Designing a minibinder for a Microbispora protein

The target is an acyl-CoA dehydrogenase/oxidase C-terminal domain-containing protein from Microbispora.

Target sequence, possibly a single domain: MTTAVLGSYPPLLDALHADVTSGGFVASPSGCVLASAEALGVAGPGRFSRFGLACVPASAGSARDDATAARFAEGLLALQHTVLRRTLAHTITRLGERVSEGTSLLARPQLQADLADVAMELQEEAAEPEEETGRDVRWARHQRLTSTGRVLLRLLGGYGMLAEGPGADLYLAEVAGNVYLQPGPDHRVRPETEDHHA

Starting binder, 82 residues: MKLSKEEKKLVLSFPEKYKEVVDFLKKNFKGGDKDDLKDILAYAKQRSAERIAKRLKKRSKKKNVDDDSDPKTIVFLFFQLI

This is the structural model for those sequences.
């Protein structure tokens, strides 16, 4: 069953790191780790500090092997999908509670069509598992989920500004996917590859 | 008409995908009129059929365009107000 921490992406990201590394962190292709500031032991201002995340250089102990990175990437996609489904449900509730000119916003045809498109996109993405996917396929899946999230953020309007709300979680899921799934520089793998990005 | 392996998989998945959308929307539709849910489901049915039809017409070529990888676009959306 899903966790009671829906609505707070950082603990979910930390749990994914721990699950695929048995208690450690996964390094991104660019050599950083994105995780909660609490788990990384980082205090002070940072790009994501108001959302509870930090991005720091990966330590030598961080996982860099392809198998762990692939499992982490699939986990990020699953988290993004979960956040999107929760956000869709939340959006339906919020639009139903808002009344303009005597009817709820859910009665507006353009909003109905957008919600239908989002629901269809989420089901299509969930039903397309691949046995062995490359980075390009996972990146494409991330971009489609991100585009779906932008529709939801538009429908949520001002509620998307809350730092601990569903809009913030959508943003953080997009950021995590960008950090880990975006195609990186082409590295010719030698037995020791950390010389390039330490 | 002759369908590729991928196209056959897509067509055969259509009834199940639509049913999952219906189940999700019914489960989560708590703030509106039943007529609104009916309209949303009608849009989902029409859009699902259109998307499958378009995928069947389109020559498969899956080279992604990376226009949406910019985090700045997401921050901008946070500042949109109703």
């Amino acid at each position: 069953m899903t966790t009671a921490v829906l609505g707070s992406y950082p603990p979910l990201l930390d749990a994914l790191h721990a699950d695929v590394t048995s208690g450690g962190f996964v390094a991104s292709p660019s050599g950083c780790v994105l995780a909660s500031a609490e788990a990384l032991g980082v205090a002070g201002p940072g790009r994501f500090s108001r959302f509870g995340l930090a991005c720091v250089p990966a330590s030598a102990g961080s996982a860099r092997d392809d198998a762990t990175a692939a499992r982490f990437a699939e986990g990020l996609l699953a988290l993004q999908h979960t956040v999107l489904r929760r956000t869709l449900a939340h959006t339906i509730t919020r639009l139903g509670e808002r009344v303009s000119e005597g009817t709820s916003l859910l009665a507006r045809p353009q909003l109905q069509a957008d919600l239908a498109d989002v629901a269809m996109e989420l089901q299509e993405e969930a039903a397309e598992p691949e046995e062995e996917t490359g980075r390009d396929v996972r990146w494409a899946r991330h971009q489609r989920l991100t585009s779906t999230g932008r529709v939801l953020l538009r429908l949520l309007g001002g509620y998307g500004m809350l730092a601990e709300g569903p809009g913030a979680d959508l943003y953080l899921a997009e950021v995590a996917g960008n950090v880990y799934l975006q195609p990186g520089p082409d590295h010719r793998v030698r037995p020791e590859t950390e010389d390039h990005h330490a | 008409m002759k369908l590729s392996k991928e196209e056959k998989k897509l067509v055969l998945s259509f009834p199940e995908k639509y049913k999952e959308v219906v189940d999700f929307l019914k489960k989560n539709f708590k703030g509106g009129d039943k007529d609104d849910l009916k309209d949303i489901l009608a849009y989902a049915k029409q859009r699902s059929a259109e998307r499958i039809a378009k995928r069947l017409k389109k020559r498969s070529k899956k080279k992604n365009v990376d226009d949406d990888s910019d985090p700045k676009t997401i921050v901008f959306l946070f500042f949109q107000l109703i």

The target's site is mostly helical, taking in nonpolar L88, I92, L106 and M120, polar Q112 and Q123, and acidic D117, E121 and E124. The binder meets it with two helices. All structures and outcomes here are predictions, with no experimental measurements behind them. Each design makes replacements in the best binder so far, called the reference.

Q: The first design carries E20D and G32Q. Binder E20, in helix 1, rests against target Q123, while loop residue G32 has no steady contact. Could you check whether this gives the target a stronger partner?

A: Yes, a stronger partner is predicted, and it becomes the reference. The binder shifts, D20 only grazes Q123, and Q32 reaches target L106. Adding a side chain where glycine has none may help, though either replacement could be responsible.

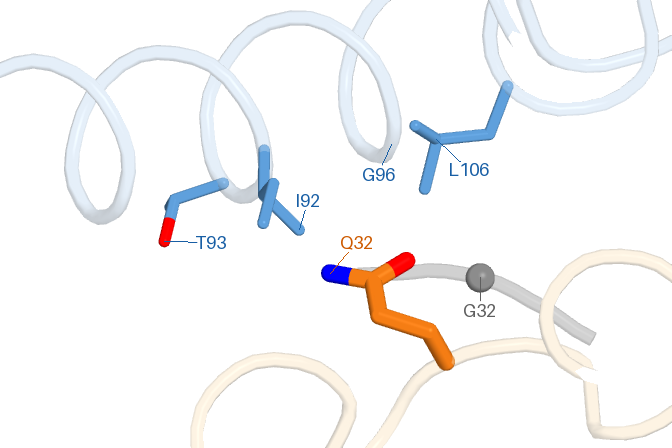
G32Q near target I92, G96 and L106, with the old side chain gray, the new one orange and target residues blue. Each close-up shows one of several predicted models, with close polar atoms joined by dashes; a bond that most other predictions lack is treated as absent in the text.

Q: In binder helix 2, R47 forms a salt bridge with target D117, while R51 bridges to E121 and E124 and touches M120. Does the R47S, R51L variant bind less or more avidly than the reference?

A: Far less avidly, by prediction, with no reliable bound arrangement. Removing both positive charges beside an acidic patch is a plausible cause, but the two need not matter equally.

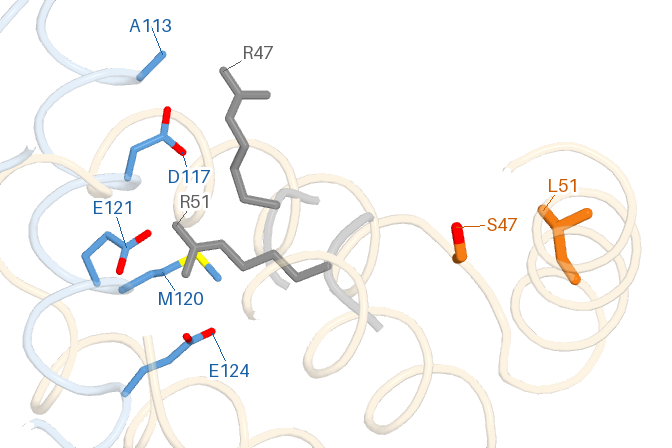
R47S and R51L overlaid on the earlier pose, near target D117, M120, E121 and E124.

Q: Also in helix 2, D39 grazes target Q112, and Y43 lies against Q112 and A113. Were the binder to carry D39K and Y43F, how would it fare?

A: Likely better, and both are carried forward. K39 settles against Q112, and F43 keeps the tyrosine's contacts. Lysine's longer reach may help, and the ring's hydroxyl seems dispensable, but their effects cannot be separated.

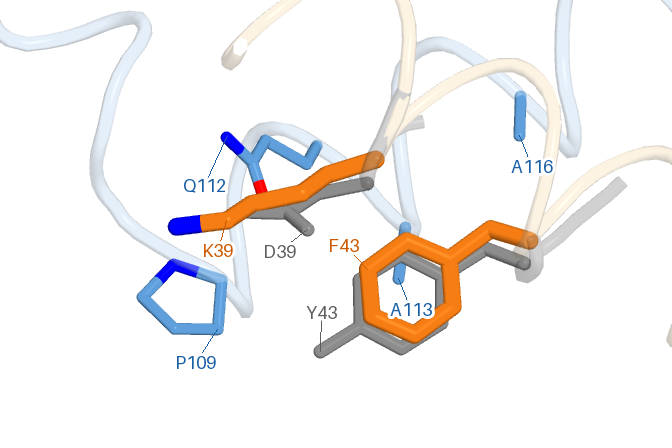
D39K and Y43F beside target P109, Q112, A113 and A116.

Q: Binder K17, in helix 1, brushes target Q123, and loop residue V65 has no lasting contact. Can I order K17M with V65L without worrying about losing binding?

A: Yes, binding is expected to hold steady, so the reference stays. M17 meets target M120 and E124, while L65 finds no partner. The added contacts bring no evident gain.

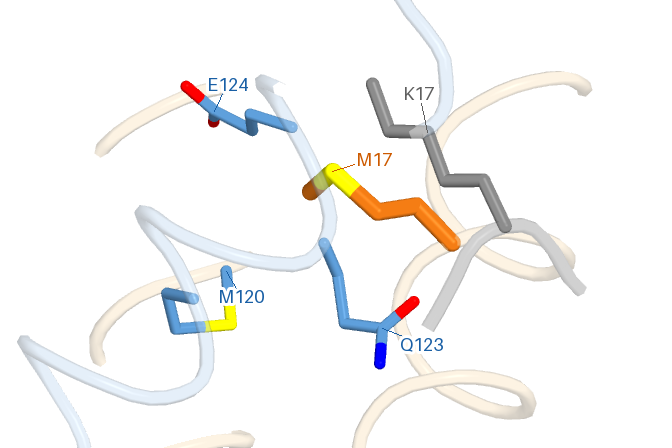
K17M beside target M120, Q123 and E124.

Q: In binder helix 2, D36 sits against target L106 and A107, and F43 against Q112 and A113. Would D36E with F43L give the target a stronger partner?

A: No, a much weaker one is predicted, and it cannot be placed with confidence. The longer acid may fit poorly, or leucine may fail to replace the ring's broad face.

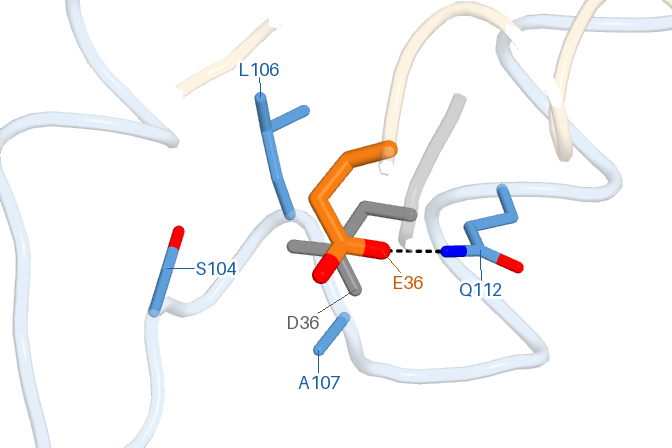
D36E near target S104, L106, A107 and Q112.

Q: Binder K62, in helix 2, makes no steady target contact. May I ask whether the K62R variant binds less or more avidly?

A: About equally avidly, as modelled, and it is not kept. R62 also stays clear of the target, which probably explains why exchanging these positive residues matters little.

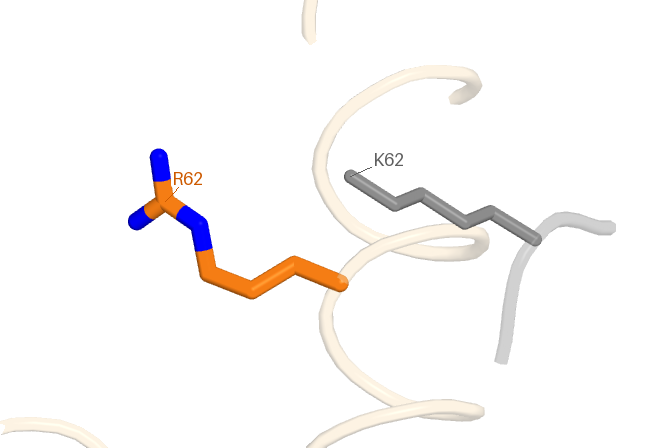
K62R, with the old binder overlaid on the new pose and no target residue near enough to draw.

Q: Binder Q32 touches target L106, and binder D36 touches L106 and A107. How would a design carrying Q32Y and D36I fare against the reference?

A: Far worse, the prediction says. Y32 leaves L106 for target G96, I36 keeps the aspartate's contacts, and binder N28 gains target I92. The loop's lost hold on L106 or the lost charge at 36 could be the cost.

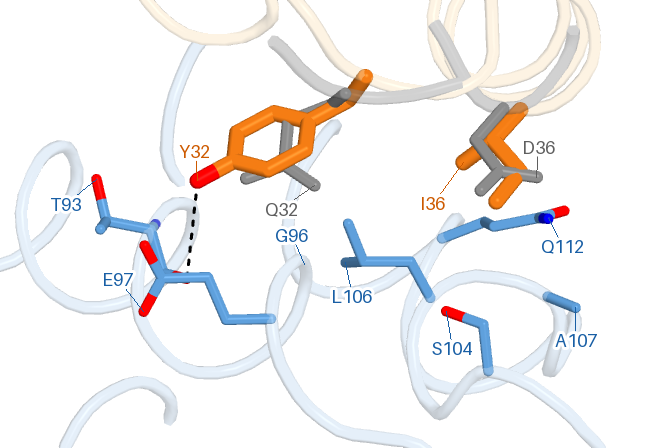
Q32Y and D36I near target G96, S104, L106 and A107.

Q: Binder F43 covers target Q112 and A113, and binder R47 pairs with target D117. Can I order F43E with R47I and expect to keep binding?

A: No, predicted binding drops sharply, leaving no dependable pose. Trading a ring for an acid while removing a nearby positive charge probably suits this acidic surface badly.

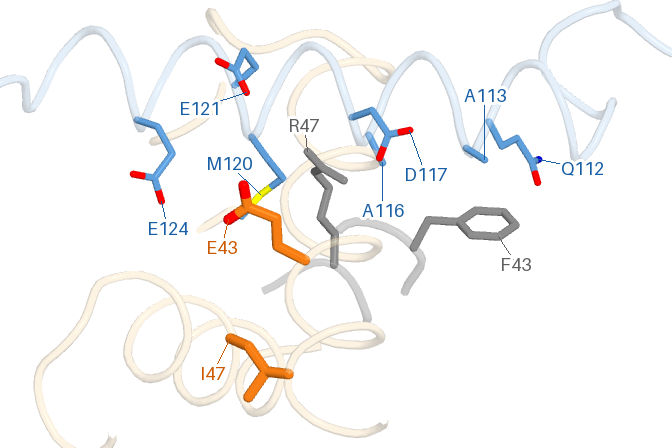
F43E and R47I overlaid on the earlier pose, near target Q112, A113, D117 and M120.

Q: F24, in binder helix 1, nestles against target R85, L88 and A89, while R55, in helix 2, skims target E124. Could you check whether F24K with R55K makes a stronger partner?

A: No, the computed partner is far weaker, and its placement is uncertain. F24K is the likelier culprit, since it swaps a nonpolar ring for a positive charge near R85, but it is not tested alone.

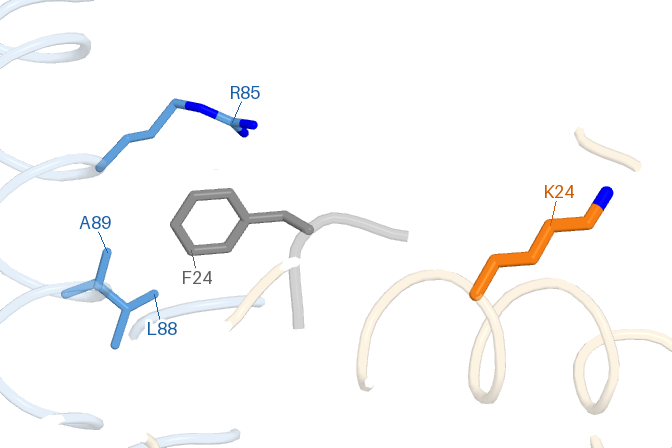
F24K overlaid on the earlier pose, beside target R85, L88 and A89.

Q: In binder helix 2, I40 lies against target Q112 and A116, and R51 bridges to E121 and E124. Does I40K with R51L bind less or more avidly?

A: Much less avidly, by prediction, and no convincing complex emerges. Lysine may bury a charge against A116, and leucine cannot form salt bridges. Both designs containing R51L fare badly, which casts suspicion on it.

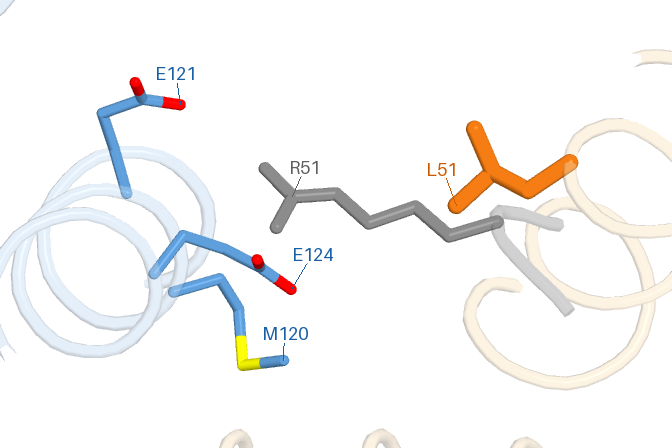
R51L overlaid on the earlier pose, beside target M120, E121 and E124.

Q: Binder V21, in helix 1, contacts target A119 and Q123, and binder Q32 contacts L106. Were the binder to carry V21I and Q32I, how would it fare?

A: Likely far worse, with no trustworthy pose. There may be no room for an extra methyl group opposite A119, or a branched nonpolar residue may not suit the loop.

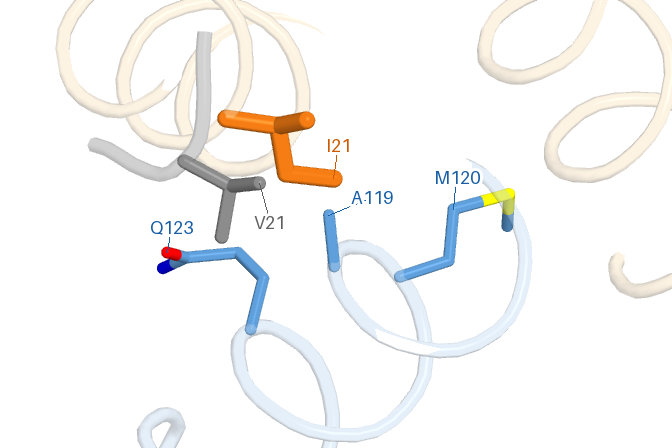
V21I beside target A119, M120 and Q123.

Q: Binder L25, in helix 1, touches target A119, and binder I40 touches Q112 and A116. Can I safely order L25S with I40L?

A: No, binding is expected to fall steeply, and the binder's position is unresolved. Serine gives up nonpolar bulk that may support the binder's helices, while leucine's different branching may spoil the fit at 40.

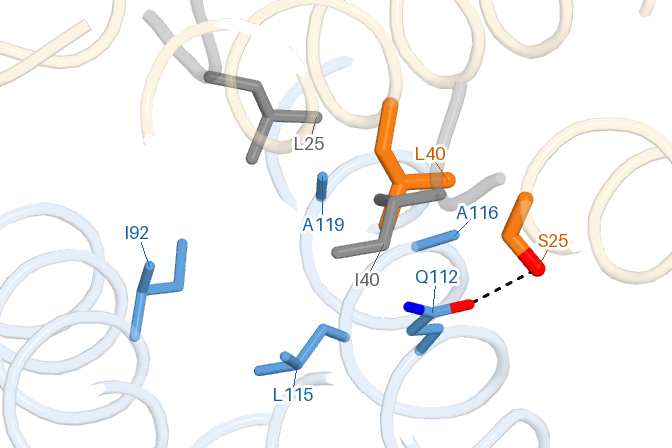
L25S and I40L near target I92, Q112, L115, A116 and A119.

Q: Binder F24 meets target R85, L88 and A89, and binder D36 meets L106 and A107. Do F24W and D36M give the target a stronger partner?

A: No, a far weaker one is predicted, without a reliable pose to inspect. Tryptophan may be too large, although the loss of D36 recurs in poor designs and might be enough by itself.

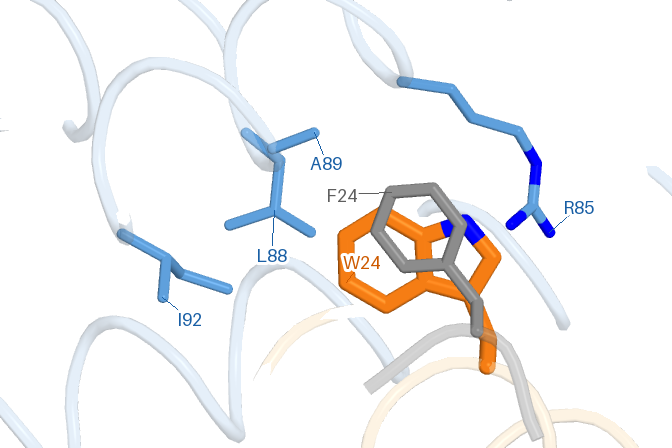
F24W beside target R85, L88, A89 and I92.

Q: Binder R47 leans on target D117 and forms a salt bridge with it. Could you tell me whether R47S alone binds less or more avidly than the reference?

A: More avidly, as modelled, making this the new reference. S47 hydrogen-bonds to D117 and touches target M120, while binder R51 gains a salt bridge to D117. Binder K17 reaches target E124 and binder S48 reaches M120, though binder L25, D36 and A44 lose target A119, L106 and M120, respectively. The small serine may let R51 take over the pairing with D117. This also points to R51L in the earlier R47S, R51L design, although the reference has since changed.

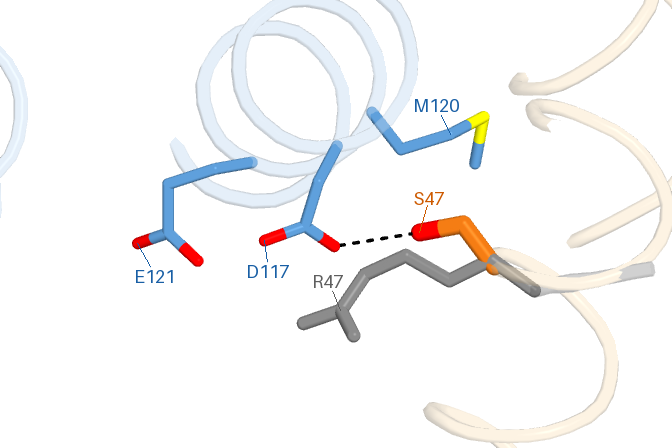
R47S beside target D117, M120 and E121.

Q: Binder N28, in helix 1, touches target A89, and binder D36 now touches only A107. How would the binder fare with N28M and D36L?

A: Likely much worse. M28 adds target I92, L36 regains L106, and binder F24 and L25 meet target A119. However, binder F14 loses target M120 and E124, and binder K17 loses Q123. Extra nonpolar contact at one end may unseat the other, or the aspartate itself may be needed.

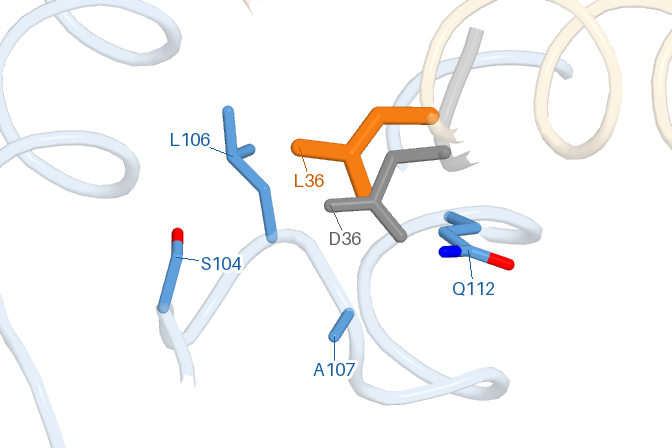
D36L near target S104, L106, A107 and Q112.

Q: In binder helix 1, L10 has no steady contact, while K17 now lies along target Q123, E124 and A127. Can I order L10I with K17M without losing binding?

A: Yes, binding is predicted to improve, and both are kept. M17 retains the lysine's partners, I10 stays off the target, and binder F14 and S48 lose M120, with F14 also losing E124. These contacts do not explain the gain. Since K17M with V65L makes little difference, either L10I or the setting created by R47S may matter.

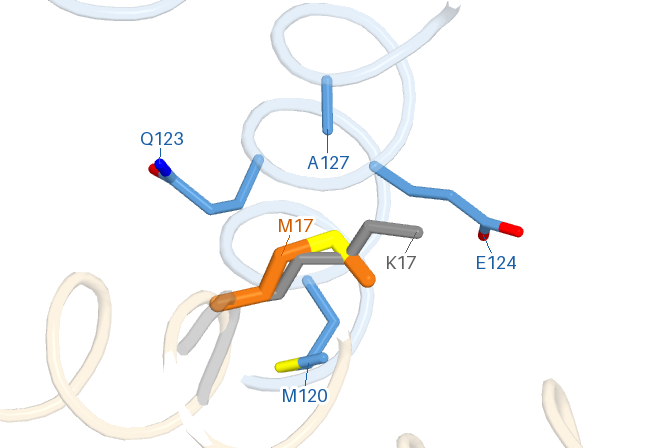
K17M beside target M120, Q123, E124 and A127.

Q: In binder helix 1, N28 touches target A89, and F29 rests on I92 and L106. Would you check whether N28Q with F29M makes a stronger partner?

A: No, an equivalent one is predicted, and the reference stays. Q28 adds I92, M29 only brushes I92 and L106, and binder F24 loses target R85. The gain and losses may cancel.

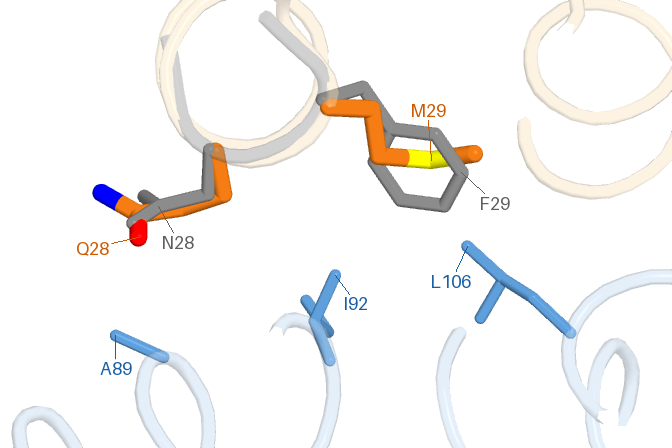
N28Q and F29M beside target A89, I92 and L106.

The best design overall carries L10I, K17M, E20D, G32Q, D39K, Y43F and R47S. It is predicted to bind far better than the start, with a confidently modelled interface.

Final sequence: MKLSKEEKKIVLSFPEMYKDVVDFLKKNFKGQDKDDLKKILAFAKQSSAERIAKRLKKRSKKKNVDDDSDPKTIVFLFFQLI

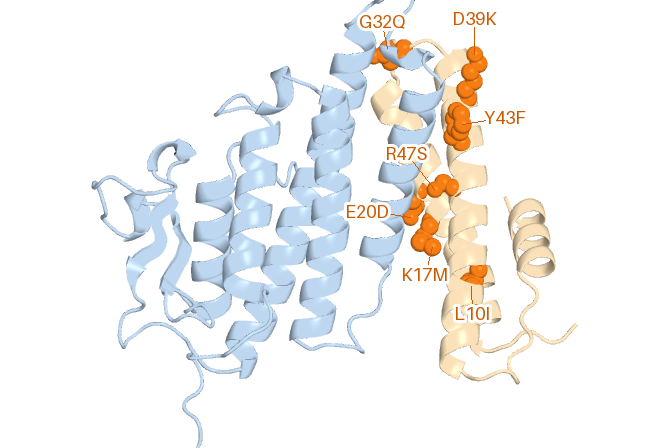
The final complex, with the target pale blue, the binder pale orange and side chains that differ from the start as orange spheres.

On binder helix 1, the predictions favor a largely nonpolar face: M17 along target Q123, E124 and A127, compact V21 against A119 and M120, and F24 against R85, L88 and A89. Binder D20 hydrogen-bonds to target Q123, and loop residue Q32 covers target L106. Binder positions 28 and 29 tolerate glutamine and methionine together.

On helix 2, they favor short, acidic D36 beside target L106 and A107, with K39, branched I40 and aromatic F43 around target Q112. Small, polar S47 hydrogen-bonds to target D117, while binder R51 bridges to D117, E121 and E124, and binder R55 to E124.

The predictions argue against removing R51 or D36, putting charges at 24, 40 or 43, enlarging 21 or 24, and making 32 bulky and nonpolar. These cautions are inferences, since each comes from paired replacements. What this target seems to favor is closely fitted nonpolar side chains along its helices, with arginine placed to reach its acidic patch.